Antibody Fv variants against a Methanocella DUF424 protein

The starting design is an antibody Fv modelled against the DUF424 domain-containing protein from Methanocella.

Target sequence: MMCVYLKVYNVGEEVLVAVCDEGLLGKEFSEGEVHLKVSMAFYGDESADYDEVVSALQDATIANLVGEQSVACAVENGFADASDVIYIEGVPHVQMVCM

Starting design: VH: QVQLVQSGAEVKKPGASVKVSCKASGYGFIASIFEWVRQAPRQGLEWMGEINIGSEFYRLNQKFKDRVTMTRDTSTSTVYMELSSLRSEDTAVYYCARRDLISPDEYWGQGTLVTVSS VL: DIVMTQTPLSLSVTPGQPASISCRSSQSLVNSHGINYLYWYLHKPGQPPQLLIYEASNRISGVPDRFSGSGSGTDFTLKISRVEAEDVGVYYCMQSIQTTHTFGGGTKVEIK

Residues are numbered sequentially along each chain, not by an antibody scheme. Heavy CDR-H2 and the adjoining framework run alongside a target strand, with heavy Glu56, Tyr58 and Leu60 forming backbone hydrogen bonds to target Lys37, His35 and Glu33, respectively. Heavy Phe57 lies on a largely hydrophobic patch, while heavy Ser55 and Ile30 both meet target Phe42. In CDR-H3, heavy Leu101 and Ile102 rest against target Ile62. Light Thr99 and Thr100 contact target Glu33, which also lies near the similarly charged light Asp1.

All structures and effects described here come from computation, and none from experiment. Each trial mutates the reference, meaning the best design so far, and is compared with it.

1. Heavy S55M lengthens a small CDR-H2 residue that touches target Phe42 and Asn64. The variant ranks worse and is set aside. It cannot be placed reliably on the target, so crowding by methionine is only a possible explanation.

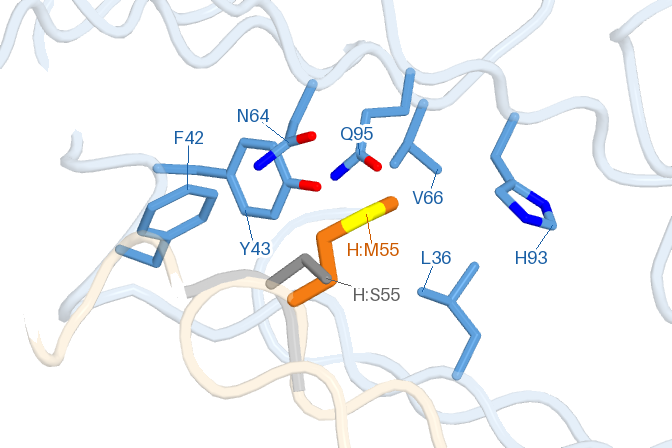
Heavy S55M near target Phe42, Asn64 and His93, with the old side chain in gray, the new one in orange and target residues in blue. Here and below, any dashes link polar atoms that lie close in one sampled model; the text follows the consensus of the predictions, so the two can differ.

2. Heavy S55Y and F57L are made together. The serine contacts target Phe42 and Asn64, and the phenylalanine contacts target Val34, Leu36, Ile88 and His93. Computed binding goes down, and the pair is dropped. The model yields no dependable arrangement of the complex, and this trial cannot apportion the loss between the mutations.

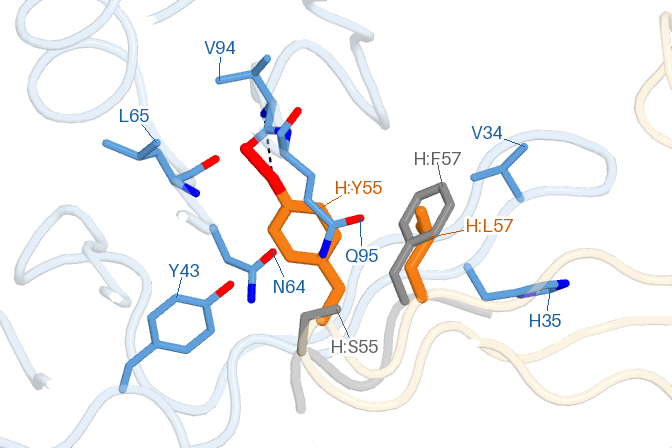
Heavy S55Y and F57L with target Val34, His35, Tyr43 and Asn64.

3. Heavy S55F puts an aromatic ring where serine meets target Phe42 and Asn64. The mutation is predicted to be deleterious, so serine stays. Its placement on the target is too uncertain for contacts to be read, though a shortage of room would account for both this result and that of methionine.

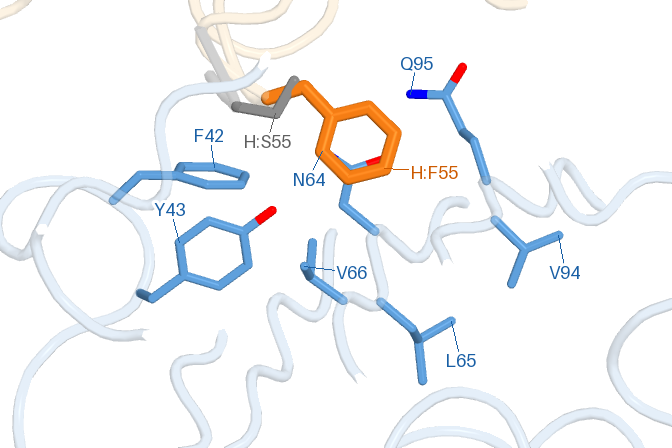
Heavy S55F beside target Phe42, Tyr43 and Asn64.

4. Heavy I102L shifts the branch point of a CDR-H3 side chain lying against target Glu14, Ile62 and Met99. The change is predicted to be neutral and is not kept. Leucine retains those neighbours and adds target Val97, suggesting that the two isomers cover this surface about equally well.

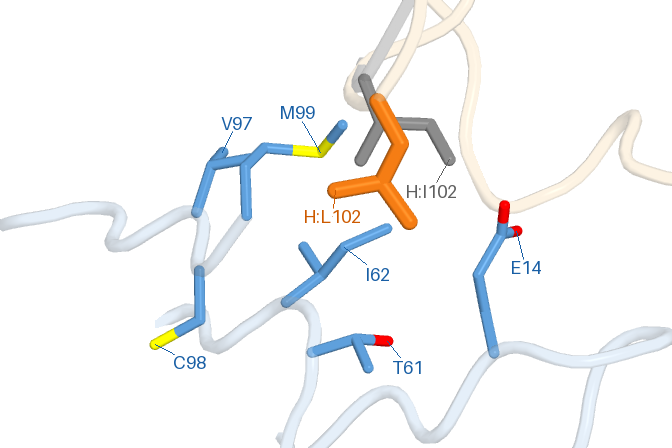
Heavy I102L with target Glu14, Ile62, Val97 and Met99.

5. Heavy I102R replaces the same isoleucine, next to target Glu14, Ile62 and Met99, with a long, positively charged residue. It ranks far better and becomes the reference. Arginine lies along target Thr61, Ile62 and Val97, forms a salt bridge with Glu14 and donates a hydrogen bond to the backbone of Cys98. Heavy Phe57 also gains contact with target Ile86. The larger side chain probably suits this mixed polar and nonpolar surface, although the trial does not separate size from charge.

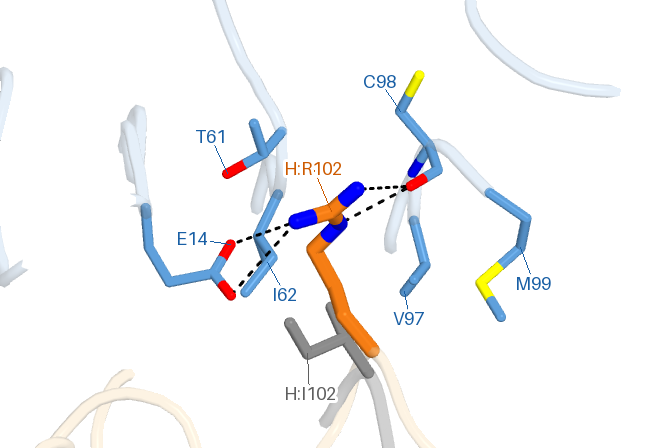
Heavy I102R with target Glu14, Thr61, Ile62, Val97 and Cys98.

6. Heavy S55R introduces arginine at a serine that, in the current reference, touches target Asn64. Computed binding falls sharply, and the reference stands. Arginine reaches target Asn64, His93 and Gln95 and hydrogen bonds to His93. Further contacts appear elsewhere, but heavy Leu101 loses target Gln95. Fitting in the long side chain may disturb the interface by more than the added contacts repay.

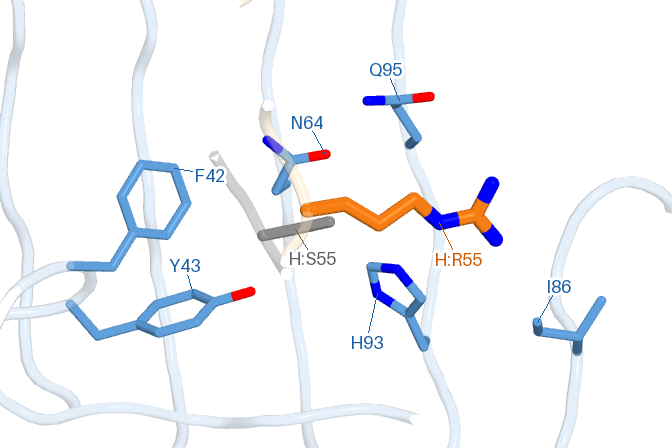
Heavy S55R among target Asn64, His93 and Gln95.

7. Heavy S55P exchanges the serine beside target Asn64 for proline. This is predicted to strengthen binding and is carried forward. Proline touches target Phe42, Asn64 and His93, and heavy Asn52 gains a hydrogen bond to target Gln95. Hydrogen bonds from heavy Glu56 to target Ser39 and from the light Thr100 backbone to target Glu33 disappear, as does the contact of heavy Phe57 with target Ile86. The compact ring plausibly fills the available space while restricting the loop's backbone.

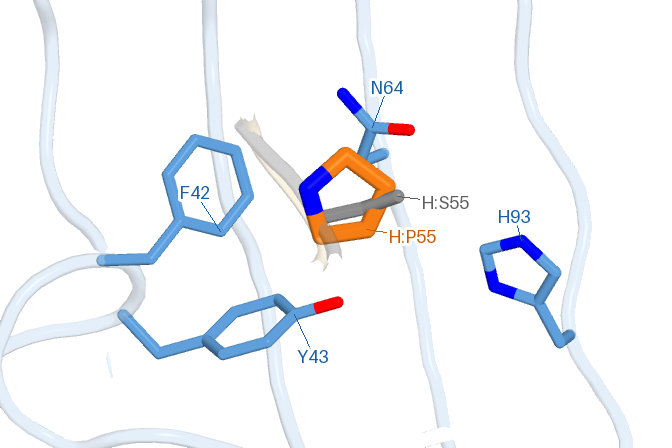
Heavy S55P with target Phe42, Tyr43, Asn64 and His93.

8. Heavy L101E places an acid in CDR-H3 where leucine rests on target Ile62 and Gln95. The ranking hardly moves, and leucine is retained. Glutamate still touches Ile62 and hydrogen bonds to Gln95, while heavy Asn52 loses its own bond to that glutamine. One polar interaction seems simply to replace another.

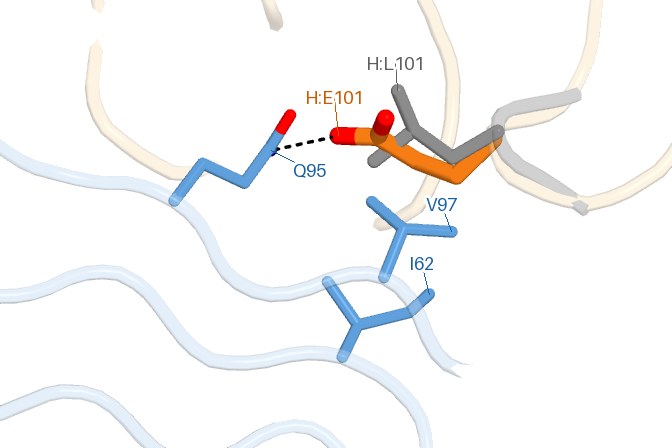
Heavy L101E beside target Ile62, Gln95 and Val97.

9. Heavy F57L, now on its own, trims the residue contacting target Val34, Leu36, Ile88 and His93. Computed binding goes up, making this the reference. Leucine settles against target Leu36 and Ile86. It touches less of the target, so the gain may reflect a better fit between aliphatic side chains. The loss in trial 2 now looks more likely to stem from heavy S55Y, though the background differs.

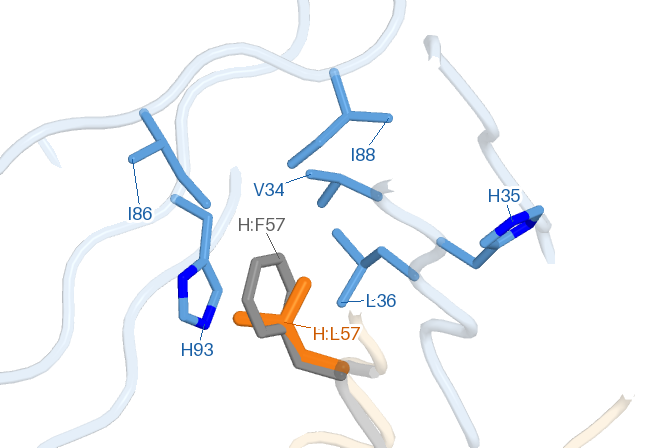
Heavy F57L with target Val34, Leu36, Ile86 and Ile88.

10. Heavy P55Y substitutes tyrosine for the proline, which currently lies against target Phe42 and Asn64. The variant ranks far worse and is discarded. Tyrosine hydrogen bonds to target His93 and the Val94 backbone. Despite other added contacts, heavy Leu101 loses target Ile62 and Gln95, and heavy Ile30 loses target Tyr9. The large ring probably forces the neighbouring loops to sit differently.

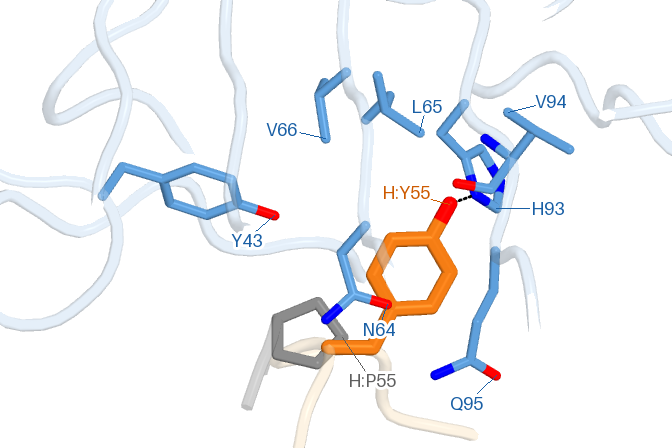
Heavy P55Y among target Asn64, His93, Val94 and Gln95.

11. Heavy R99K swaps one basic residue for another at a CDR-H3 position with no persistent target contact. Computed binding is essentially unchanged, and arginine stays. Lysine does not engage the target either, consistent with a conservative change outside the contact surface.

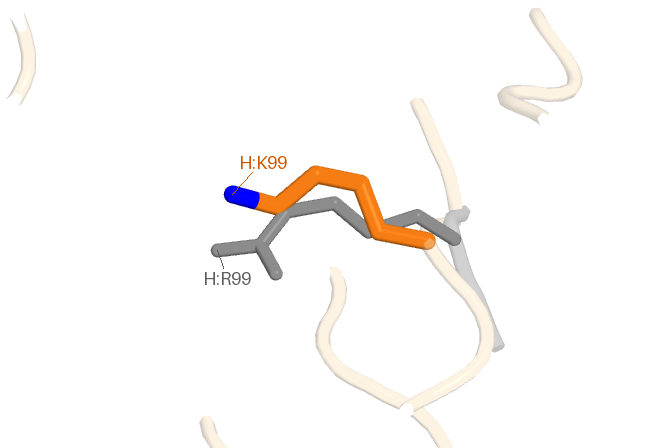
Heavy R99K, with no target residue near enough to be drawn.

12. Heavy N52K alters the CDR-H2 asparagine that hydrogen bonds to target Gln95. It is predicted to weaken binding and is not adopted. Lysine also bonds to Gln95 and lies against it, so the contacts do not explain the loss. Confining a long, flexible, positively charged side chain here may carry a cost.

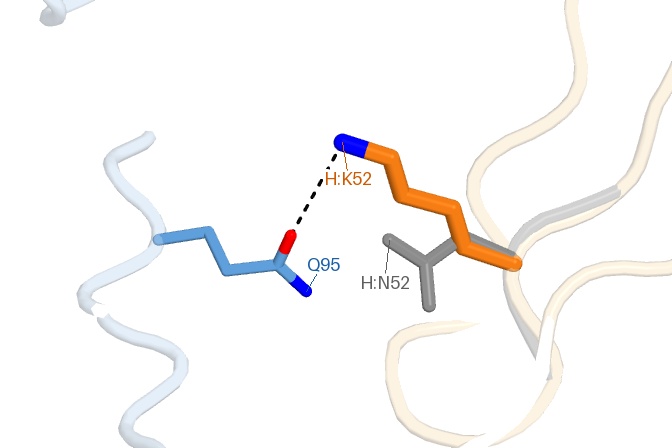
Heavy N52K next to target Gln95.

13. Heavy R59Y replaces a CDR-H2 arginine that only grazes target Glu33, Val34 and Ile86. The variant ranks level with the reference, which remains in place. Tyrosine makes steadier contact with Val34, apparently too peripheral an interaction to matter.

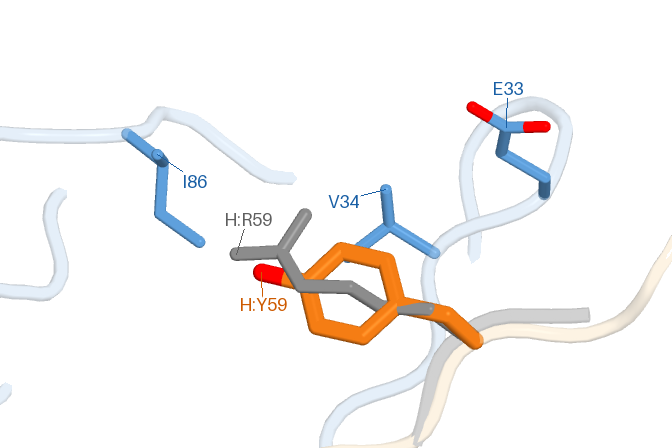
Heavy R59Y with target Glu33, Val34 and Ile86.

14. Heavy Y58I is combined with light Y37L. Heavy Tyr58 lies against target His35 and pairs with its backbone, whereas light Tyr37, in CDR-L1, has no lasting target contact. Together they are predicted to be beneficial, and both enter the reference. Heavy Ile58 preserves the His35 interactions, and light Leu37 remains off the target. Nearby, light Ser32 gains a hydrogen bond to target Ser83, while light His33 meets target Asp81 and hydrogen bonds to Asp84. A repositioned CDR-L1 may explain the gain, but neither mutation can be credited alone.

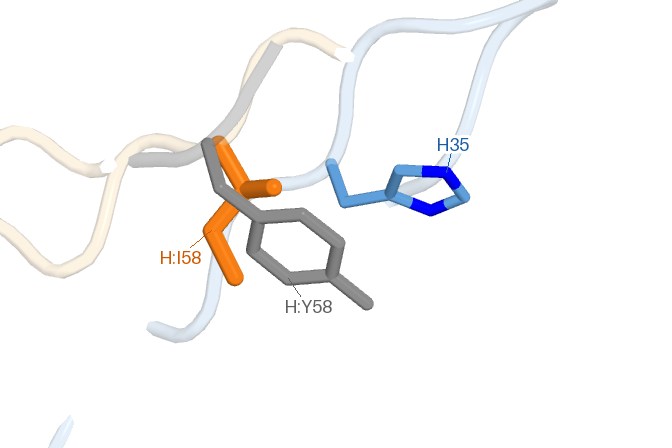
Heavy Y58I beside target His35.

15. Heavy G28V and R59Y change two residues on the fringe of the interface: the CDR-H1 glycine brushes target Val11, and the arginine skims target Glu33, Val34 and Ile86. The combination is predicted to be neutral, and neither is kept. Valine now rests on Val11 and tyrosine on Val34. Heavy Ile30 trades target Phe42 for Leu16, and light Ser32 loses its bond to target Ser83, so gains and losses may cancel.

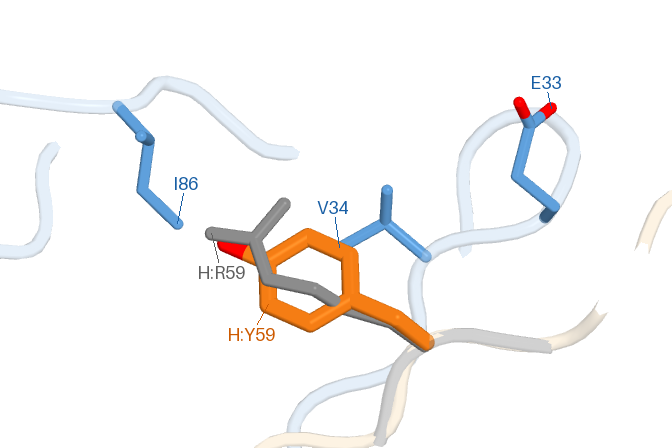
Heavy R59Y near target Glu33, Val34 and Ile86.

16. Heavy P55W puts tryptophan in place of the proline touching target Phe42 and Asn64. Computed binding drops steeply, and proline stays. The indole spreads across target Leu36, Asn64, Ile86, His93, Val94 and Gln95, without the Phe42 contact. As with the other large residues tried here, the likely problem is crowding, which a broad set of contacts does not rule out.

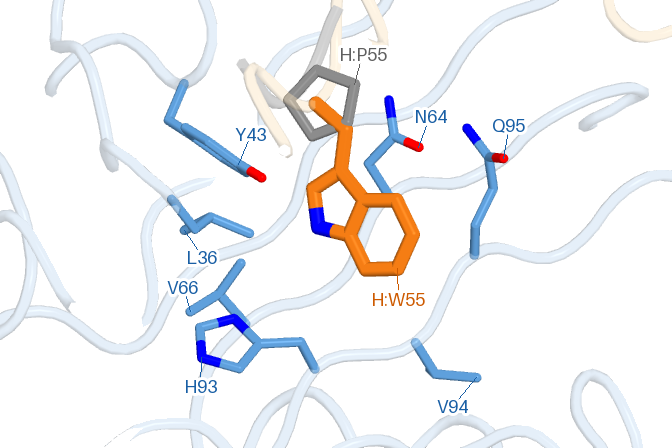
Heavy P55W among target Leu36, Asn64, His93 and Gln95.

17. Heavy R102F replaces the arginine that forms a salt bridge with target Glu14, bonds to the Cys98 backbone and lies along Thr61, Ile62, Val97 and Met99. The variant ranks about the same, and arginine is retained. Phenylalanine touches only target Glu14, while heavy Tyr27 gains target Val11. These contacts do not readily explain the tie. It suggests that the salt bridge is dispensable in this background and that size may matter more than charge.

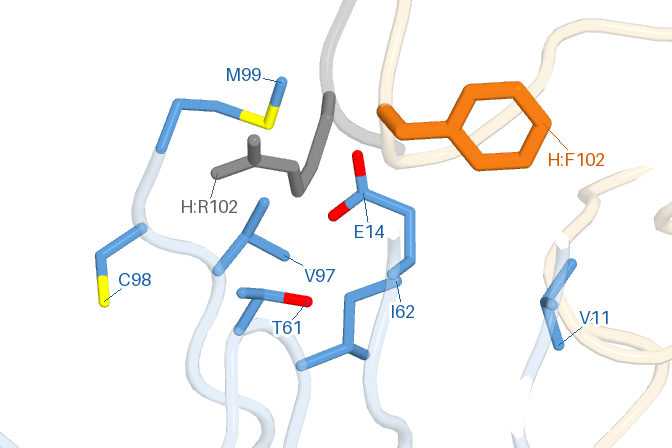
Heavy R102F with target Val11, Glu14, Ile62 and Cys98.

18. Heavy N52D converts the amide that hydrogen bonds to target Gln95 into a carboxylate. Computed binding holds steady, leaving the reference unchanged. Aspartate keeps the bond, and heavy Glu56 gains a salt bridge with target Lys37. Set beside the lysine result, this points to a preference for a short polar side chain.

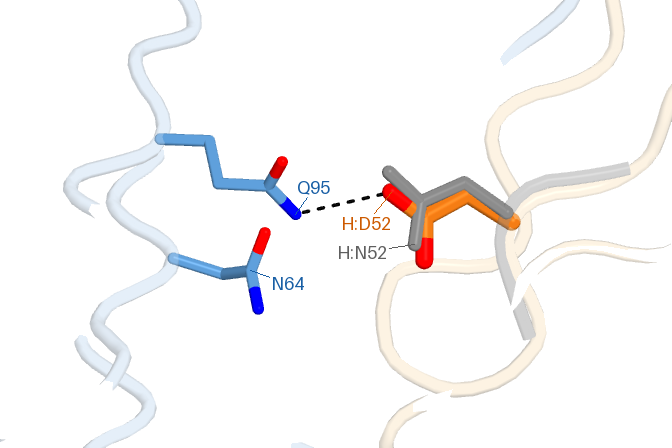
Heavy N52D beside target Asn64 and Gln95.

The best design overall is the reference from trial 14, carrying heavy S55P, F57L, Y58I and I102R with light Y37L. It ranks far better than the start, and its interface is predicted with confidence.

Final design: VH: QVQLVQSGAEVKKPGASVKVSCKASGYGFIASIFEWVRQAPRQGLEWMGEINIGPELIRLNQKFKDRVTMTRDTSTSTVYMELSSLRSEDTAVYYCARRDLRSPDEYWGQGTLVTVSS VL: DIVMTQTPLSLSVTPGQPASISCRSSQSLVNSHGINLLYWYLHKPGQPPQLLIYEASNRISGVPDRFSGSGSGTDFTLKISRVEAEDVGVYYCMQSIQTTHTFGGGTKVEIK

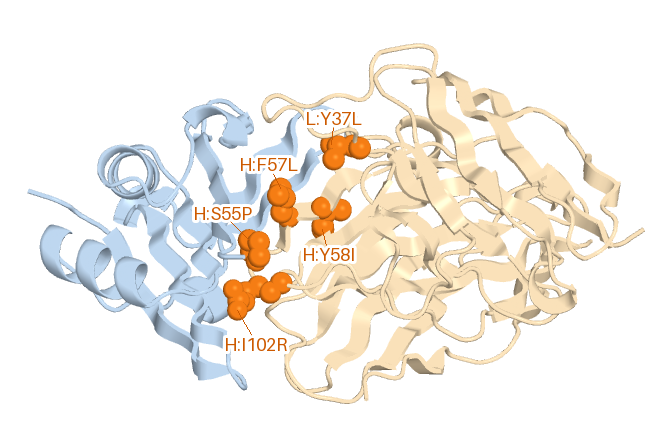
The whole final complex, with the target in pale blue, the binder in pale orange and side chains that differ from the start as orange spheres.

Against this target, the predictions favor an interface built on backbone pairing of heavy residues 56, 58 and 60 with target Lys37, His35 and Glu33. Alongside that pairing, they favor compact proline at heavy 55 against target Phe42 and Asn64, leucine at heavy 57 against target Leu36 and Ile86, and asparagine or aspartate at heavy 52 to bond with target Gln95. Heavy Ile30 adds nonpolar contact with target Tyr9 and Phe42, though no alternative is tested there.

In CDR-H3, the predictions favor a large residue at heavy 102 near target Glu14: arginine ranks far above isoleucine, and phenylalanine matches arginine in a later background. Heavy 101 accepts leucine or glutamate. Heavy Ile58 and light Leu37 are favored as a pair, accompanied by CDR-L1 contacts with target Asp81, Ser83 and Asp84.

The changes to avoid are long or aromatic side chains at heavy 55 and lysine at heavy 52, while those tried at heavy 28, 59 and 99 offer no clear gain. Extra contacts alone are a poor guide to predicted binding, since at heavy 55 and 57 the preferred side chain touches less of the target than bulkier alternatives do.